# Nanobody edits against a RelE/ParE family toxin

The nanobody covers a mostly helical surface, with one adjoining strand residue, on its target, a RelE/ParE family toxin of a type II toxin-antitoxin system. Every binding outcome here is computed from a predicted structure, and neither is measured.

Target sequence: MAHRLIWSTRATADLQRIAQYIKRDSAATAEIVLTKVTGLVRRLQRFPLSGRIVPEWEQVAYREIIVYDYRIIYKVGLDTASIITIMHARRRFPKRPPRVRFPS

Starting nanobody: QVQLQESGGGLVQAGGSLRLSCVASGRDLGDDSSVWFRQAPGKERKFVAAIVLEILLYAESVKGRFTISRDNAKNTVHLQMNSLKPEDTAVYYCHSRDLDTEDPYWGKGTQVTVSS

Backbone model:
């Protein structure tokens, strides 16, 4: 049975910010990147454990998948995969999982 | 079988407007990325606009004149084209990609001709 995919408001905003950054050079490239990111995230519904455990944090429920130069950070629950944030791989990684909100 | 069907093309005077529609059958466009491309005779197919989740993207040449939108209830993606110019003349193609299988889907295209 597939896990339910939930996007935090922060992850949604991160994806928008990434798109805005890339489209300064090419809107077509931004579409390619967004499509790939979105597709990989949707696969977490069937394969929630496919990302590696985030090595910087102790909490094993947090996992990541890496696509291009981005880290997609998500949390695995009992029947959910919650997208926490998307960040550039070269950005300083936070010491603790960020607090995020989810739409109702 | 997934099918995309464009409509709304035609002949229009410069400065005019057209609204293109792309209706999908066989899958829900809300689960896909949706893109409009265009191709003028003898030229490469070029990106026009896309909608991915809620994010809208436009080629610089159409920004401020074209608007992409999606109507999930009708399983349709639209391209509203305003202030049309002769250089907008092309066959416009609807493109969708299944995010799970990565299979691409293309419509057959609709001709837009903008006269001077």

Numbering is sequential along each chain, not by an antibody scheme. Each design is made from, and compared with, the parent, the best design so far. Edits are always in the binder, and the contact partners named are always in the target.

1. G30S/S33A/L53D alters Gly30, which has no steady contact, Ser33, which hydrogen-bonds to target Thr35, and Leu53, which rests on target Trp7 and Thr38. The combination is predicted to weaken binding. The binder shifts, Asp53 and Ser30 bond to target Arg42, and Ala33 loses the hydrogen bond. The new polar contacts apparently cannot repay the losses.

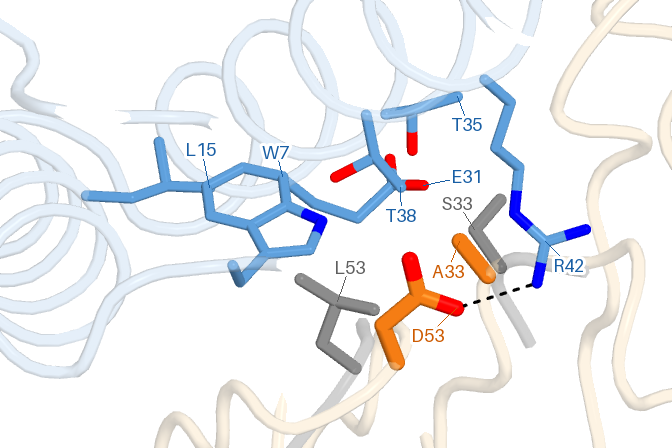
L53D and S33A near target Trp7, Thr35, Thr38 and Arg42, with old side chains gray, new ones orange and target residues blue. Only one of the repeated predictions is pictured each time, with dashes for its possible hydrogen bonds; the text counts only contacts that most of the models share.

2. D31L/V52I/L57A replaces Asp31, salt-bridged to target Arg42, Val52, against target Leu34, and Leu57, against target Lys23, Ala30 and Glu31. The predicted effect on affinity is strongly detrimental. No reliable pose emerges, possibly because a charge pair and a broad nonpolar contact disappear together.

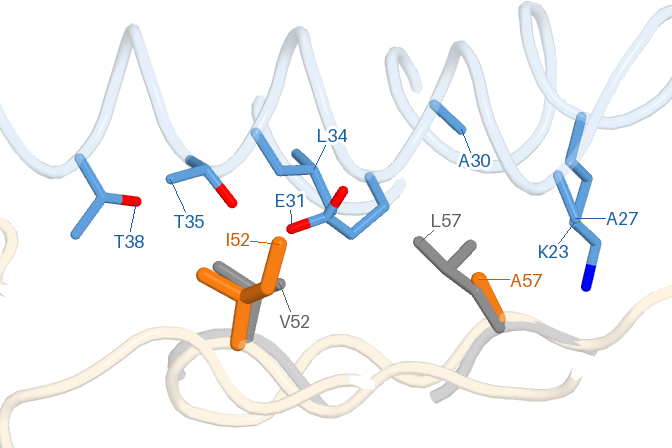
V52I and L57A, laid onto the parent's pose, near target Lys23, Ala30, Glu31 and Leu34.

3. S33F/L56E/D100V changes Ser33, bonded to target Thr35, Leu56, grazing target Lys23, and Asp100, paired with target Arg42. What these edits do is sharply reduce predicted binding. The binder's placement becomes uncertain. Phenylalanine may crowd the helix, although its effect is not isolated.

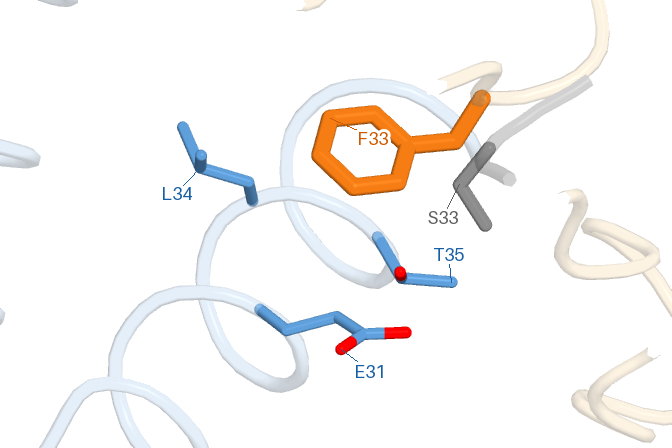
S33F near target Glu31, Leu34 and Thr35.

4. E102Q neutralizes a CDR3 glutamate that forms a salt bridge with target Lys36. The edit improves predicted binding, and this design becomes the parent. Gln102 only brushes target Gly39, so the contacts do not explain the gain.

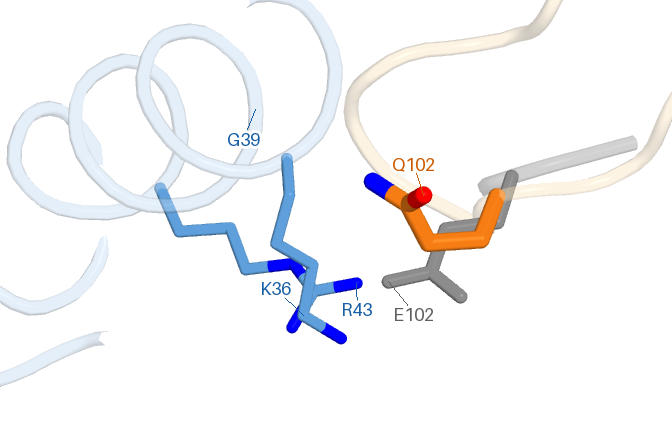
E102Q near target Lys36, Gly39 and Arg43.

5. L56I changes a CDR2 leucine in light contact with target Lys23. The expected effect on affinity is detrimental. Ile56 grazes target Gln16, while binder Leu57 trades target Glu31 for Ala19 and Leu34. Branching nearer the backbone may reseat the loop unfavorably.

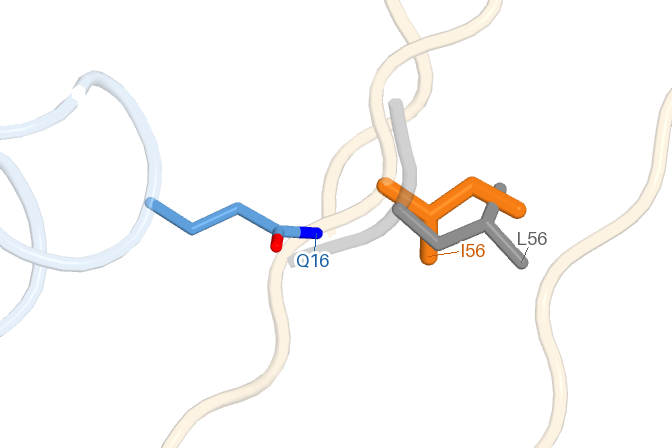
L56I near target Gln16, with the parent laid onto the new pose.

6. S33T/Y58F/L99I alters Ser33, hydrogen-bonded to target Glu31 and Thr35, Tyr58, just reaching target Ala27, and Leu99, against target Gly39 and Arg42. What the set does is reduce modelled binding. Thr33 keeps only the Thr35 hydrogen bond, Phe58 makes a backbone bond with target Lys23, and Ile99 adds target Thr38. The pose shifts, taking binder Phe47 and Ala50 off Glu31, which may outweigh these gains.

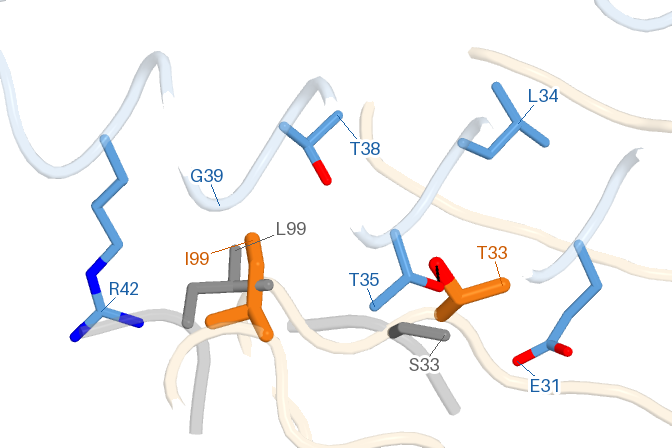
L99I and S33T near target Glu31, Thr35, Thr38, Gly39 and Arg42.

7. I55L/Y58I/D100G changes Ile55, seated among target Leu15, Gln16, Ala19 and Leu34, plus Tyr58 and Asp100, which skim target Ala27 and Arg42 respectively. The edits greatly weaken predicted binding. Leu55 moves toward target Trp7 and Thr12, Ile58 grazes target Lys23, and Gly100 has no steady partner. The shifted binder probably fits the helices less well.

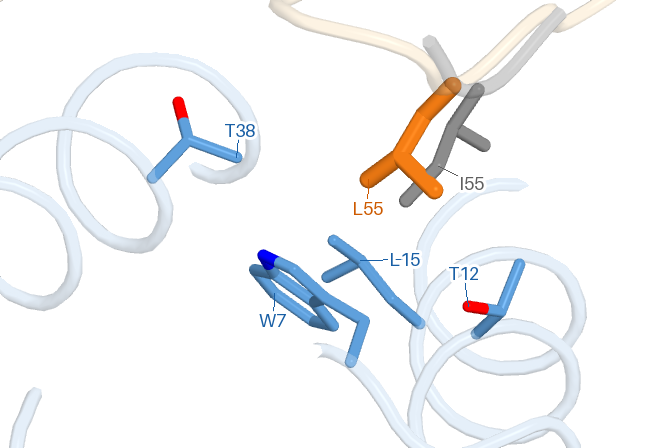
I55L near target Trp7, Thr12 and Leu15, with the parent laid onto the new pose.

8. L99F enlarges the CDR3 residue lying on target Gly39 and Arg42. No effect on affinity is expected, and the parent stays. Phe99 adds target Arg43, but binder Asp31 loses its salt bridge and binder Ser33 its bond to target Glu31, plausibly cancelling the gain.

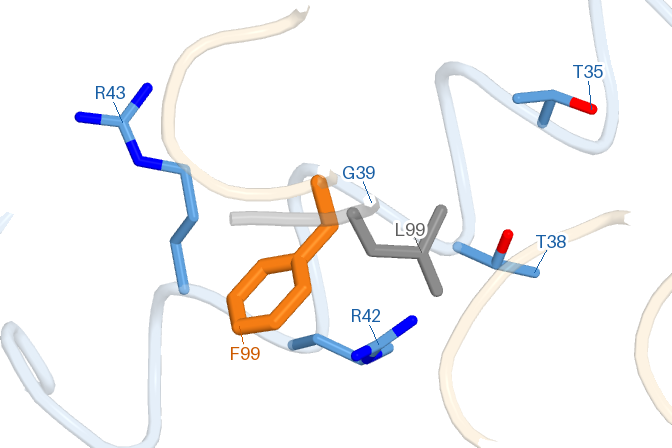
L99F near target Gly39, Arg42 and Arg43.

9. D31S/I55V/L57D replaces Asp31, paired with target Arg42, Ile55, on the patch around target Leu15, and Leu57, against target Lys23, Ala30 and Glu31. What this does is cut predicted binding severely. No dependable pose results. Aspartate beside Glu31 could be repulsive, though the other two edits may also contribute.

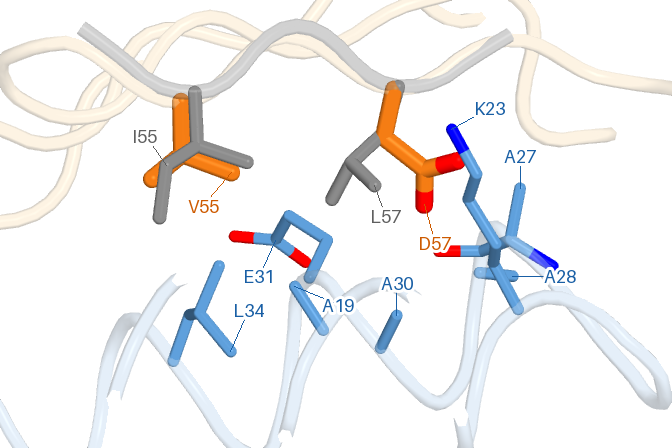
L57D and I55V, laid onto the parent's pose, near target Ala19, Lys23, Glu31 and Leu34.

10. G30S/V35T/L99F alters Gly30, without a steady partner, Val35, against target Glu31, and Leu99, against target Gly39 and Arg42. The combination improves predicted binding and is carried forward. Phe99 covers target Thr35, Thr38 and Arg42, while binder Ser30 and Thr35 make only glancing contacts. Binder Arg97 gains a salt bridge to target Glu31, and binder Gln102 bonds to the backbone of target Thr35. Since L99F alone is neutral, the gain seems to require at least one CDR1 edit.

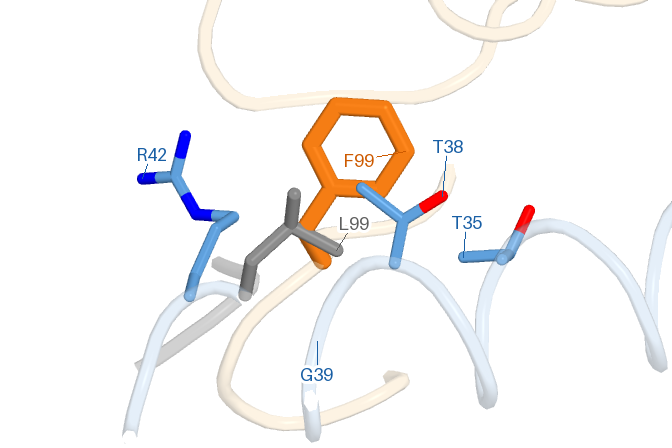
L99F near target Thr35, Thr38, Gly39 and Arg42.

11. I55R replaces the CDR2 isoleucine touching target Leu15, Gln16 and Leu34. The computed effect on affinity is strongly detrimental. The binder has no reliable placement, suggesting that this largely nonpolar patch cannot accommodate a long, charged side chain.

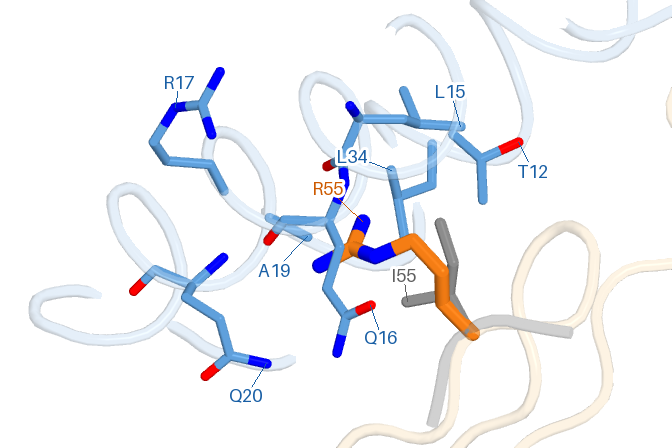
I55R, laid onto the parent's pose, near target Leu15, Gln16 and Leu34.

12. L29V/D32M/L57Y changes two CDR1 residues lacking steady contacts, and Leu57, which lies on target Ala30 and Glu31. What the edits do is boost predicted binding, and all three are kept. Tyr57 spans target Ala19, Lys23, Ala27 and Ala30 and hydrogen-bonds to the backbone of Ala27 and Glu31. A hydroxyl-tipped ring likely suits this alanine-rich surface, where the backbone is accessible, but its share of the gain is not isolated.

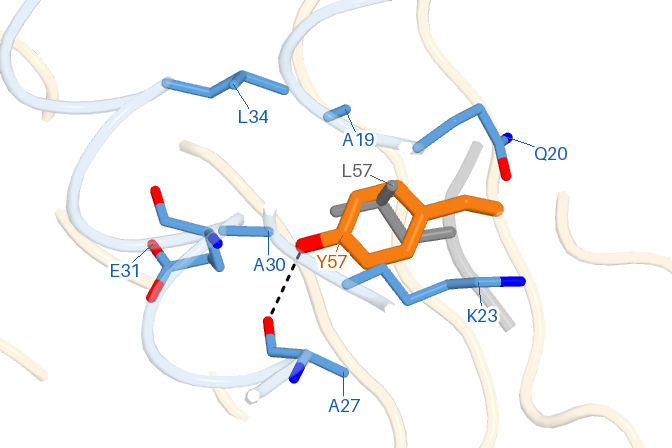
L57Y near target Ala19, Lys23, Ala27, Ala30 and Glu31.

13. S30R/S33G/D100E alters Ser30, grazing target Arg42, Ser33, bonded to target Glu31 and Thr35, and Asp100, salt-bridged to Arg42. The set is predicted to weaken binding greatly. Arg30 remains marginal, Gly33 loses contact, and Glu100 only skims target Arg43 and Arg46. Losing two polar anchors is a plausible cause.

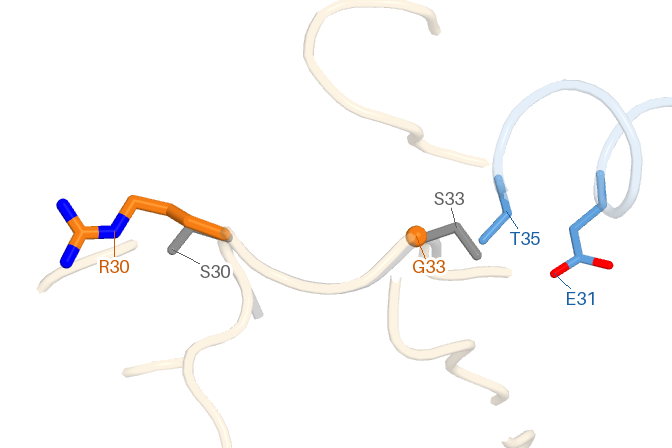
S33G and S30R, with target Glu31 and Thr35.

14. D31R/Y57L/Q102R replaces Asp31, paired with target Arg42, Tyr57, bonded to the target backbone at Ala27 and Glu31, and Gln102, bonded to it at Thr35 and Lys36. The modelled effect on affinity is detrimental. Leu57 packs without hydrogen bonds, while Arg31 and Arg102 approach target Arg42 and Lys36 respectively. Repulsion probably compounds the lost bonds.

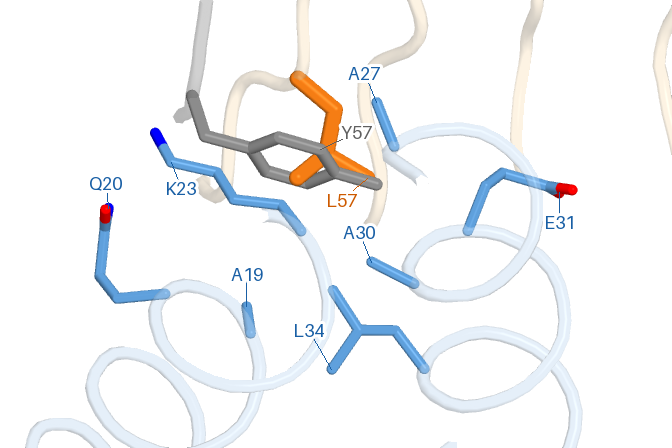
Y57L near target Lys23, Ala27, Ala30 and Glu31.

15. V52P/H95Y/D98Y changes Val52, against target Leu34, and His95 and Asp98, which lightly touch target Glu31 and Thr35 respectively. What these edits do is lower predicted binding steeply. No trustworthy pose remains. Proline may distort CDR2, or the tyrosines may crowd CDR3.

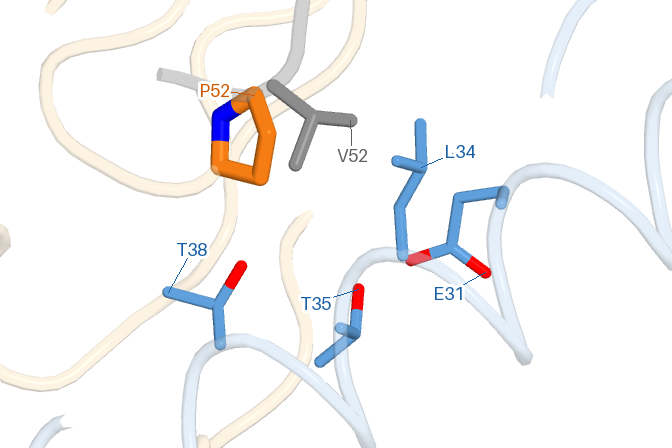
V52P near target Glu31, Leu34, Thr35 and Thr38.

16. L53Q/Y57R/D100K replaces Leu53, on target Trp7 and Thr38, Tyr57, on the alanine-rich surface, and Asp100, paired with target Arg42. The combination greatly weakens computed binding. The pose is unresolved, perhaps because two packing residues become more polar while lysine faces a like charge.

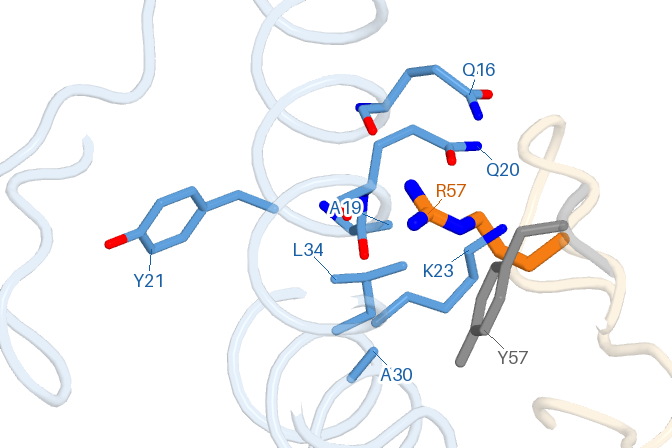
Y57R, laid onto the parent's pose, near target Ala19, Lys23 and Ala30.

17. I55L moves the branch point of a side chain contacting target Thr12, Leu15, Gln16 and Leu34. The predicted effect on affinity is detrimental. Leu55 retains only Leu15 and Gln16, suggesting that shape matters here as well as hydrophobicity.

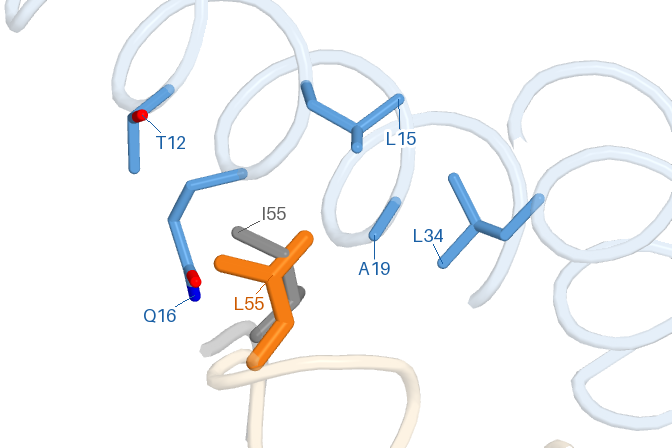
I55L near target Thr12, Leu15, Gln16 and Leu34.

18. T35G/Y58F/R97A alters binder Thr35, grazing target Glu31, Tyr58, backbone-bonded to target Lys23, and Arg97, which pairs with Glu31 and lies against target Thr35. What the set does is reduce expected binding. Phe58 keeps its bond, Gly35 loses contact, and Ala97 scarcely reaches the helix. The lost salt bridge and packing may be responsible, despite a new bond from binder His95 to Glu31.

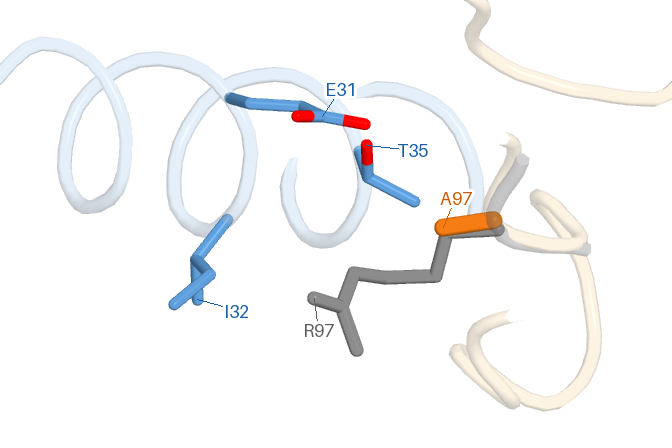
R97A near target Glu31, Ile32 and Thr35.

19. Y58F removes the hydroxyl from Tyr58, which has a backbone hydrogen bond with target Lys23. The edit has essentially no effect on predicted binding and is not kept. Phe58 preserves the bond, so the hydroxyl appears dispensable.

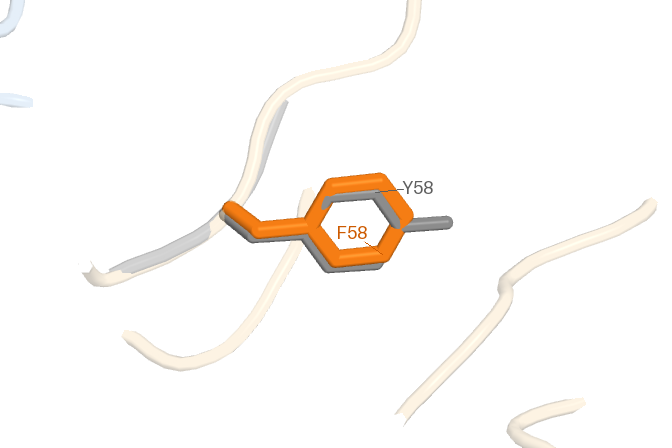
Y58F, with no target residue close enough to be drawn.

The best design overall is design 12, which carries L29V/G30S/D32M/V35T/L57Y/L99F/E102Q and is predicted to bind far better than the starting nanobody.

Final sequence: QVQLQESGGGLVQAGGSLRLSCVASGRDVSDMSSTWFRQAPGKERKFVAAIVLEILYYAESVKGRFTISRDNAKNTVHLQMNSLKPEDTAVYYCHSRDFDTQDPYWGKGTQVTVSS

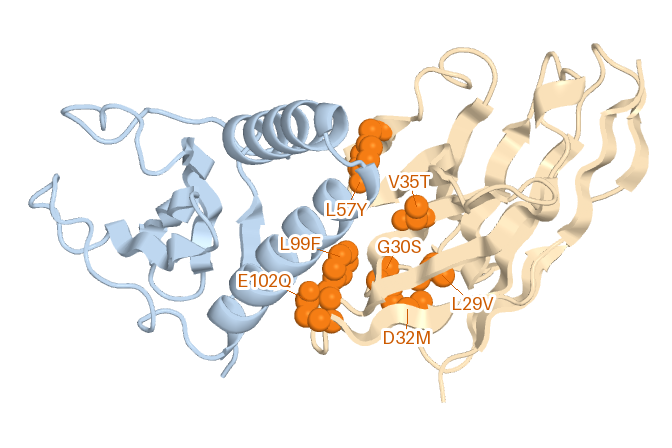
The whole final complex, with the target pale blue, the binder pale orange and side chains that differ from the start as orange spheres.

The predictions favor a binder whose CDR2 supplies closely fitted nonpolar side chains: Val52 on target Leu34, Leu53 on target Trp7 and Thr38, and Ile55 between target Leu15 and Leu34. The evidence is most direct at position 55, where isoleucine outperforms both leucine and arginine as single edits. Leucine is preferred to isoleucine at 56, and 58 accepts tyrosine or phenylalanine. Tyr57 adds packing and bonds to the target backbone, though it is tested only alongside other edits.

Around this core, the favored design places a small hydroxyl at 33 and arginine at 97 against target Glu31 and Thr35, and aspartates at 31 and 100 beside target Arg42, roles inferred from combined edits. Position 99 holds a bulky nonpolar residue, and glutamine is preferred to glutamate at 102. The predictions disfavor designs that put charge on the CDR2 packing positions, bring new positive residues toward target Arg42 or Lys36, or give up the hydrogen bonds of binder Ser33.